An antibody Fv against NADH-quinone oxidoreductase subunit F

A leucine on an exposed strand lay at the centre of this site on NADH-quinone oxidoreductase subunit F from Eubacteriales, offering both its side chain and its backbone to an antibody Fv. All structures and effects described here were computed, and none was confirmed by experiment.

Target, possibly one domain of the protein: MRVTICIGSACHLKGSREIIQQLQELVTEHGLSEKVDLNGSFCSGNCVNGVCVTVDDKLYSLKPDDTKEFFEKEILGRL

Starting Fv: VH: EVQLQQSGAELVRAGSSVKMSCKASGYTFTDYYMNWVKQRPGQGLEWIGYINPGNGDTKYNEKFKGKTTLTVDKSSSTAYMQLRSLTSEDSAVYFCARLIIPLSPSSKPYWGQGTTLTVSS VL: DIQMTQTTSSLSASLGDRVTISCRASQDLSKFLNWYQQKPDGTVKLLIYYASRLQSGVPSRFSGSGSGTDYSLTISNLEQEDIATYFCQQTYSETLTFGGGTKLEIK

Predicted starting complex, target first:
């Protein structure tokens, strides 16, 4: 499973680092470090209301407070 | 298995141009940026630029703007780098690399084997 | 572009030693920094990502530390196979620049 977090300047200001830290912790806590390819990218897309995150080519817009629920639904729940 | 297979060694004259290739296999070519890196003998690694194979967008190190053109052929999963107006300073090993930004231990970059360019006077 | 500086270009140490290789950035990287090993045969391998995280399959004698503009790679208990050149790379901006490298030799 590939999870890509936008780390461009606009997404940095919207909290991409907090999202990354939470996802790194959640992946480790659930023993998924070898199953989940967590990586960063610079997107040229429209990150209007949150941080762009993709899971196997599905695009999401996240805020830091949404990260745990997102992980449970779209990462853990799809494994 | 992810593999990046680069074209063979080049011996070219100063003032000419060269185009080298990097054929990707084992993954979806358009999903990852392709980076190019220069290494002169006994020197460090120098980032040249990247191309997004999905849309052709490029970004270059300022030192290589005007020297370098990056392109892709999506149908053959092949990235290309052209160097123009060659001088002895361009003699180096050139790598293509899938340099993702790893955020977990299962994320890893992949490097081509390198293409040696020798520019003769 | 973000400039990456490794002030030590070469370093000699004995087997079993502990060495530290430094890397300084021209701006805050927020831990978006990698360490690579290049063996004498030219092979390049990721050792450390996100400043301090160990890549899968890398021996635990390698560790990374630092934040802001100052980062370091530590190799404990040097082995013969650690003869290589070590590069930092910033991943904070799209321009993915490398440090100049530190060549490690075993004396």
């Amino acid at each position: 499973m590939r999870v890509t977090i936008c780390i461009g300047s606009a997404c940095h200001l919207k909290g991409s680092r907090e999202i990354i830290q939470q996802l790194q912790e959640l992946v480790t806590e659930h023993g998924l470090s070898e199953k989940v390819d967590l990586n960063g990218s610079f997107c040229s897309g429209n990150c209007v209301n949150g941080v762009c995150v993709t899971v196997d080519d599905k695009l999401y817009s996240l805020k830091p407070d949404d990260t745990k629920e997102f992980f449970e639904k779209e990462i853990l729940g799809r494994l | 298995e992810v593999q990046l297979q680069q074209s063979g060694a080049e011996l070219v004259r100063a003032g000419s141009s060269v185009k080298m290739s990097c054929k990707a296999s084992g993954y979806t070519f358009t999903d990852y940026y392709m980076n190019w890196v220069k290494q002169r003998p006994g020197q460090g690694l120098e980032w040249i630029g990247y191309i997004n194979p999905g849309n052709g967008d490029t970004k270059y190190n300022e030192k290589f703007k005007g020297k370098t053109t990056l392109t892709v052929d999506k149908s053959s999963s092949t990235a290309y780098m052209q160097l123009r107006s060659l001088t002895s300073e361009d003699s180096a090993v050139y790598f293509c690399a899938r340099l993702i930004i790893p955020l977990s231990p299962s994320s890893k970059p992949y490097w081509g084997q390198g293409t040696t360019l020798t520019v003769s006077s | 572009d973000i400039q990456m500086t490794q002030t030590t270009s070469s370093l000699s140490a004995s087997l079993g030693d502990r060495v530290t290789i430094s890397c300084r950035a021209s701006q805050d990287l927020s831990k978006f920094l990698n360490w690579y090993q290049q063996k004498p045969d030219g092979t390049v391998k990721l050792l450390i990502y996100y400043a301090s995280r160990l890549q899968s399959g890398v021996p635990s004698r390698f560790s990374g530390s630092g934040s802001g503009t100052d980062y370091s790679l530590t190799i404990s208990n040097l082995e013969q196979e650690d003869i290589a050149t070590y590069f930092c790379q910033q991943t904070y901006s799209e321009t993915l620049t490398f440090g100049g490298g530190t060549k490690l030799e075993i004396k």

Numbering runs sequentially along each chain. Binder residues are marked heavy or light; the others belong to the target. Heavy CDR3 ran along the strand bearing that leucine, Leu38, while light CDR1 faced the helix carrying Arg17 and Ile20. Each variant was built on the incumbent, the best design so far.

With heavy p.Leu103Val, the binder was predicted to underperform the incumbent. The CDR3 leucine had packed against Ile20, Leu38 and Asn39, its backbone hydrogen-bonding to Gln24 and Leu38. Valine is shorter and may have underfilled this space, though the variant could not be placed reliably.

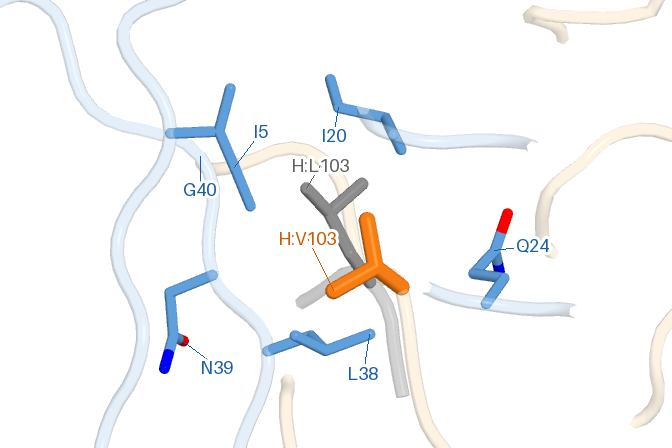
Heavy p.Leu103Val near Ile20, Leu38 and Asn39, with the old side chain gray, the new one orange and target residues blue. In every panel, a dashed line is a polar contact in that particular model; the text follows the consensus of the predictions, so the two can differ.

The modelled interaction of the heavy p.Ser107Asp variant lost much strength. This CDR3 serine had hydrogen-bonded to Asp37 and the Leu38 backbone. No dependable structure emerged, but losing a compact hydrogen-bond donor was a likely cause, perhaps compounded by repulsion from Asp37.

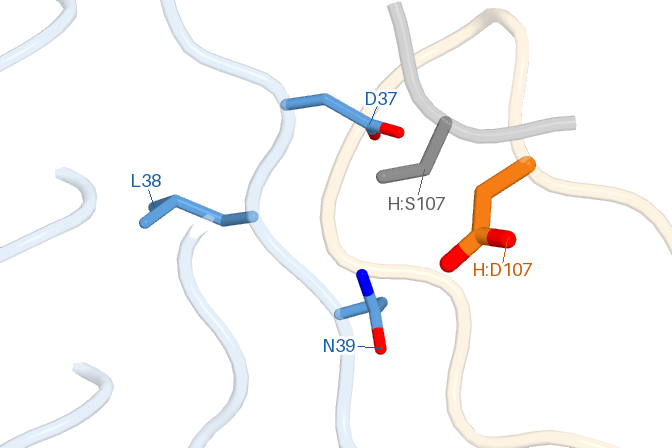
Heavy p.Ser107Asp beside Asp37, Leu38 and Asn39.

Heavy p.Ser107Asn + light p.Glu94Asp greatly loosened the predicted grip and left the binding arrangement uncertain. Asparagine can donate hydrogen bonds but is bulkier than serine, while the shorter acid in light CDR3 may have lost the glutamate's packing on Phe42. Either could have been responsible.

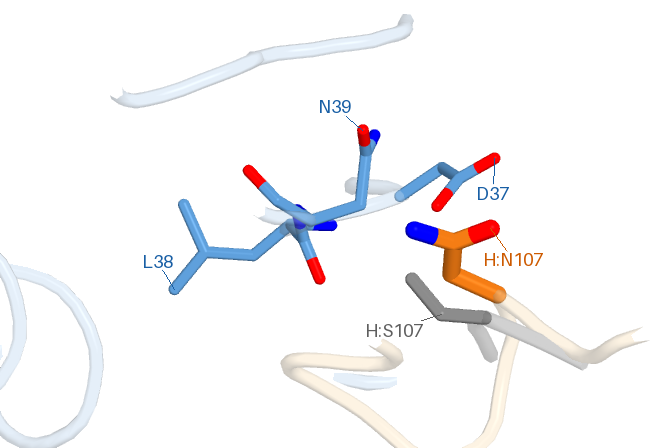
Heavy p.Ser107Asn near Asp37 and Leu38, overlaid on the incumbent's pose.

Introduced into the incumbent, heavy p.Pro102Tyr produced a loss in computed binding. The proline had only grazed Leu38, so its contacts explained little, and the variant's placement was doubtful. Its ring may have helped hold CDR3 in shape.

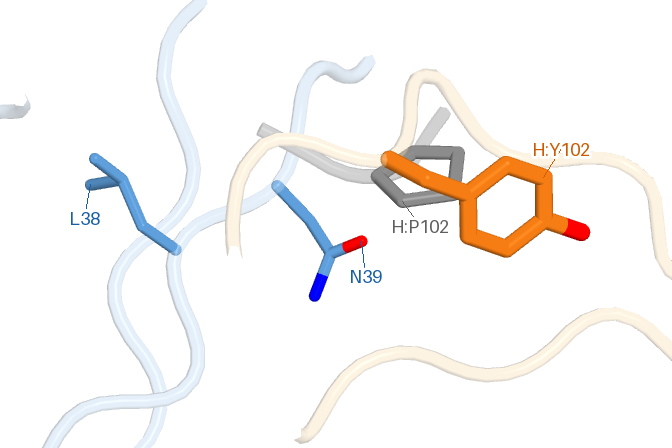
Heavy p.Pro102Tyr beside Leu38 and Asn39.

Carrying heavy p.Asp31Ser + p.Leu103Tyr + p.Ser104Arg + p.Ser107Thr, the binder fell far below the incumbent in prediction. Heavy Asp31 in CDR1 had formed a salt bridge with Arg2, and heavy Ser104 had hydrogen-bonded to the backbones of Val36 and Leu38. Removing the charge and enlarging three residues along the strand could each have hurt; no trustworthy structure distinguished them.

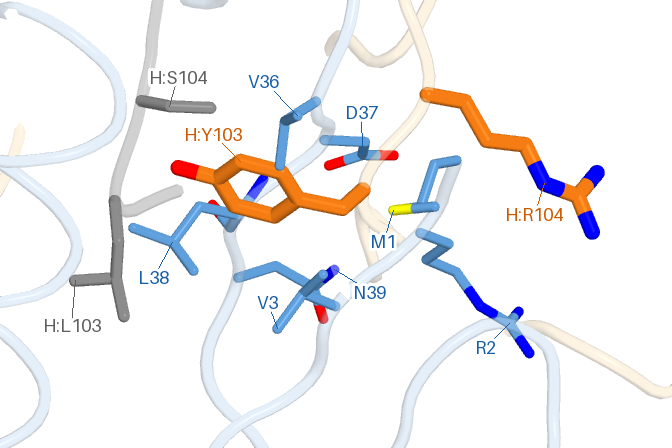
Heavy p.Leu103Tyr and p.Ser104Arg near Val36 to Asn39, overlaid on the incumbent's pose.

The variant with heavy p.Ile101Tyr + p.Ser104Met + p.Ser106His + light p.Phe32Ile bound far more weakly in the model, in no settled orientation. Heavy Ile101 had packed on Ile7, Gly40 and Phe42, and light Phe32 on Ile7 and Ile20. Both serines had hydrogen-bonded to target backbone. Hydrophobic fit and polar anchoring may have suffered together.

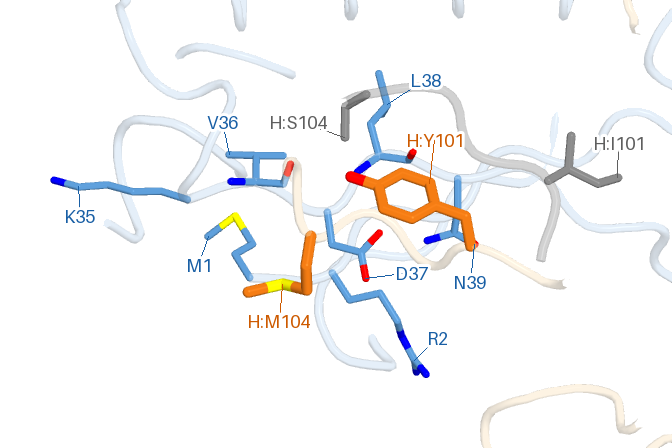
Heavy p.Ile101Tyr and p.Ser104Met with Lys35 to Asn39, overlaid on the incumbent's pose.

After heavy p.Tyr32Asp + p.Met34Ile + p.Pro102Met + light p.Ser93Lys, the predicted grip was looser and the new contacts were unclear. Of the four original residues, only heavy Tyr32 had engaged the target substantially, packing on and hydrogen-bonding to Arg2. Losing that ring, or again the proline, might have mattered.

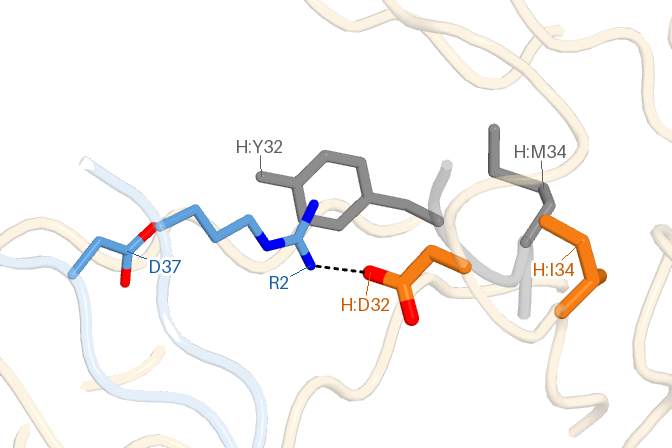
Heavy p.Tyr32Asp and p.Met34Ile with Arg2 and Asp37.

Light p.Ser30Asp produced a gain in predicted binding. The CDR1 serine had hydrogen-bonded to Arg17; aspartate packed against it and formed a salt bridge, plausibly a better match for its positive charge. Light Arg53 also gained a hydrogen bond to Gln24. This variant became the incumbent.

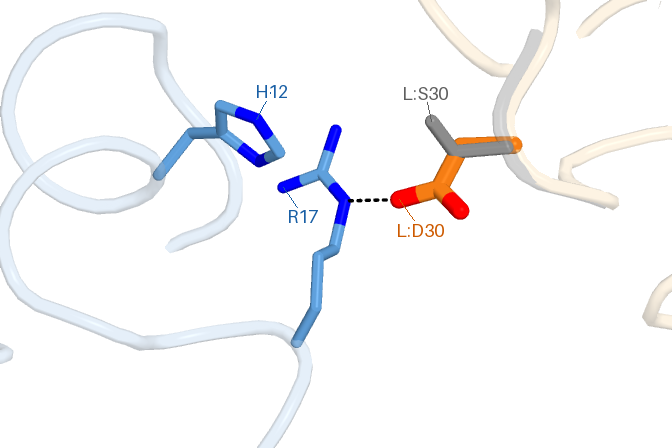
Light p.Ser30Asp with His12 and Arg17.

With heavy p.Ile100Thr + p.Ser106Ala, the binder was predicted to outperform the incumbent by a wide margin. Heavy Ile100 had just brushed Asn39, and threonine made no lasting contact. Alanine gave up the serine's hydroxyl bonds to the Ser33 and Val36 backbones, but bonded to Ser33 through its own backbone and packed on Asp37 as well as Glu34. These contacts hardly explained so large a gain, and neither change was tested alone. Both were kept.

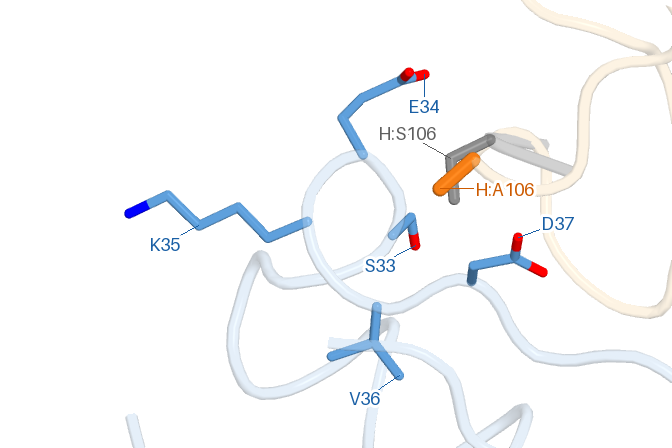
Heavy p.Ser106Ala beside Ser33, Glu34 and Asp37.

The modelled interaction gained strength with light p.Thr91Val + p.Tyr92Asp + p.Thr95Val + p.Leu96Tyr, all in CDR3. Light Tyr92 had scarcely reached Phe42, whereas aspartate gave Arg17 a second salt bridge. Light position 91 still only skimmed Ile7 and Phe42, and the other two made no stable contact. The bridge was the most visible explanation, though unproven, and all four changes were carried forward.

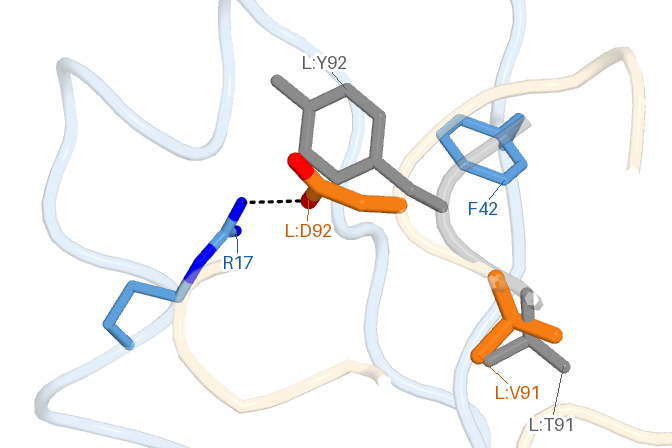
Light p.Tyr92Asp and p.Thr91Val with Arg17 and Phe42.

The binder was altered by heavy p.Asp31Glu + p.Ile101His + p.Leu103His + light p.Tyr50Ile, and its computed grip loosened sharply, leaving no reliable complex. Heavy Asp31 had by now held Arg2 through a backbone hydrogen bond, and light Tyr50 in CDR2 had rested on Gln24. Polar histidines probably suited the hydrophobic surface around Ile7 and Ile20 poorly, but their share was not isolated.

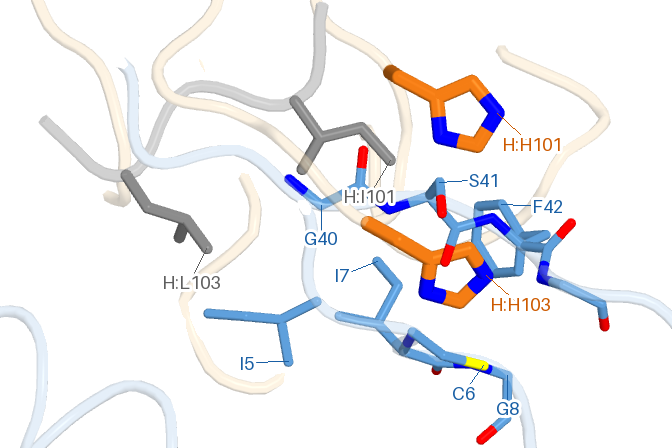
Heavy p.Leu103His and p.Ile101His near Ile7, Gly40 and Phe42, overlaid on the incumbent's pose.

Heavy p.Tyr33Asp + p.Ser104Thr produced no net change in predicted binding. Heavy position 33 had no persistent contact before or after. Threonine retained a hydroxyl and reproduced the serine's bonds to Val36 and Leu38, suggesting room for one extra methyl group. Light Tyr50 gained packing on Ile20, but the incumbent stayed.

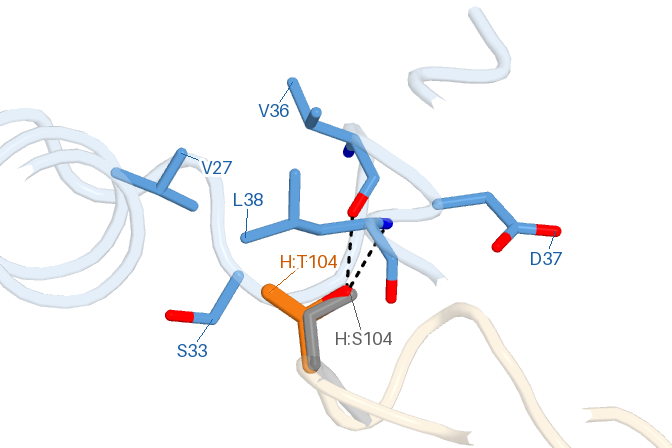
Heavy p.Ser104Thr beside Val36, Asp37 and Leu38.

Bearing light p.Tyr50Asp + p.Ser93Glu, the binder was expected to underperform the incumbent badly, and its position was unresolved. The ring against Gln24 was gone, while the replaced serine had made only glancing contact with Phe42. Added negative charge evidently did not help everywhere in the light chain.

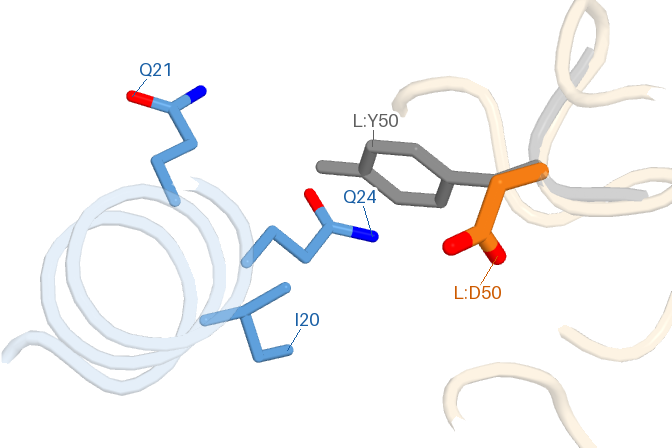
Light p.Tyr50Asp near Ile20, Gln21 and Gln24, overlaid on the incumbent's pose.

The variant with heavy p.Tyr32Asn + p.Ser104Tyr + p.Pro105Ser + light p.Ser93Lys lost much of its predicted strength and had no convincing placement. Heavy Tyr32 had packed on Arg2 and heavy Pro105 on Ser33. Like arginine and methionine, tyrosine may have been too large at heavy position 104, though each came with other changes.

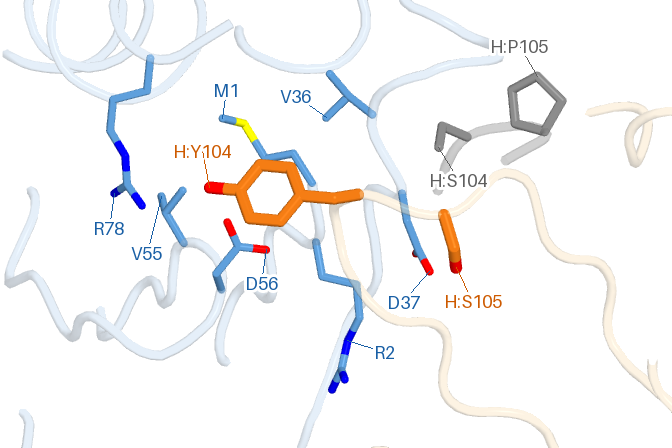
Heavy p.Ser104Tyr and p.Pro105Ser near Val36 and Asp37, overlaid on the incumbent's pose.

Heavy p.Ser107Pro + light p.Asp30Ser greatly slackened the modelled grip. Proline packed on Asp37 and Asn39 but could not donate the serine's hydrogen bond to Asp37. The light-chain reversion reduced a salt bridge with Arg17 to a hydrogen bond. Heavy Asp31 regained its bridge to Arg2 while heavy Tyr32 lost its packing there. Both changes probably contributed, given the earlier single changes at these positions.

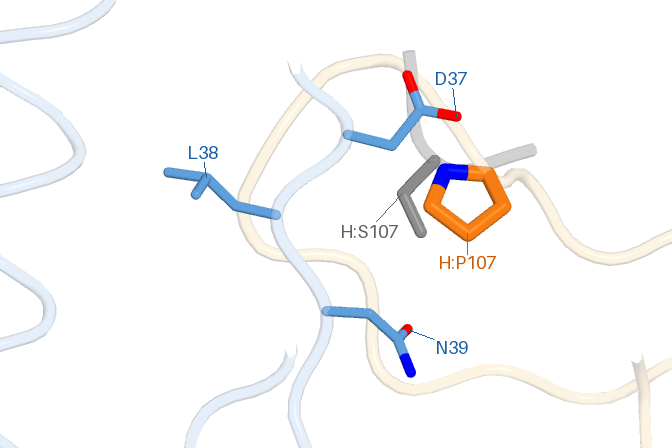
Heavy p.Ser107Pro beside Asp37, Leu38 and Asn39.

The best design overall combined heavy p.Ile100Thr + p.Ser106Ala with light p.Ser30Asp + p.Thr91Val + p.Tyr92Asp + p.Thr95Val + p.Leu96Tyr. It was predicted to bind far better than the start, with a confidently modelled interface.

Final Fv: VH: EVQLQQSGAELVRAGSSVKMSCKASGYTFTDYYMNWVKQRPGQGLEWIGYINPGNGDTKYNEKFKGKTTLTVDKSSSTAYMQLRSLTSEDSAVYFCARLTIPLSPASKPYWGQGTTLTVSS VL: DIQMTQTTSSLSASLGDRVTISCRASQDLDKFLNWYQQKPDGTVKLLIYYASRLQSGVPSRFSGSGSGTDYSLTISNLEQEDIATYFCQQVDSEVYTFGGGTKLEIK

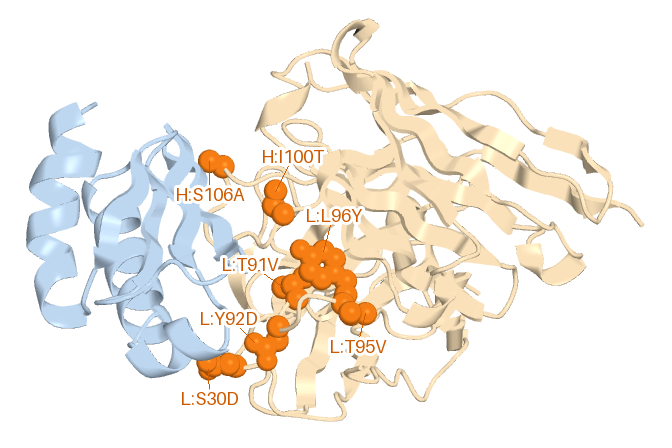
The final complex, target pale blue and binder pale orange, with side chains that differ from the start as orange spheres.

The predictions favored a heavy CDR3 paired backbone to backbone with Leu38 and Gly40, with heavy Ile101, heavy Leu103 and light Phe32 covering the hydrophobic surface of Ile7, Ile20, Leu38 and Phe42. They favored small residues along the strand: serine or threonine at heavy 104, serine at heavy 107 to meet Asp37, and alanine at heavy 106, the last supported only together with heavy Thr100. Arg17 was best served by aspartate at light 30 and probably light 92. Heavy Pro102 seemed worth keeping, as did, on weaker evidence, heavy Tyr32 against Arg2 and light Tyr50 against Gln24. The choices to avoid, several seen only in combination, were bulky residues along the strand, an acid facing Asp37, and shorter or polar replacements for the hydrophobic anchors.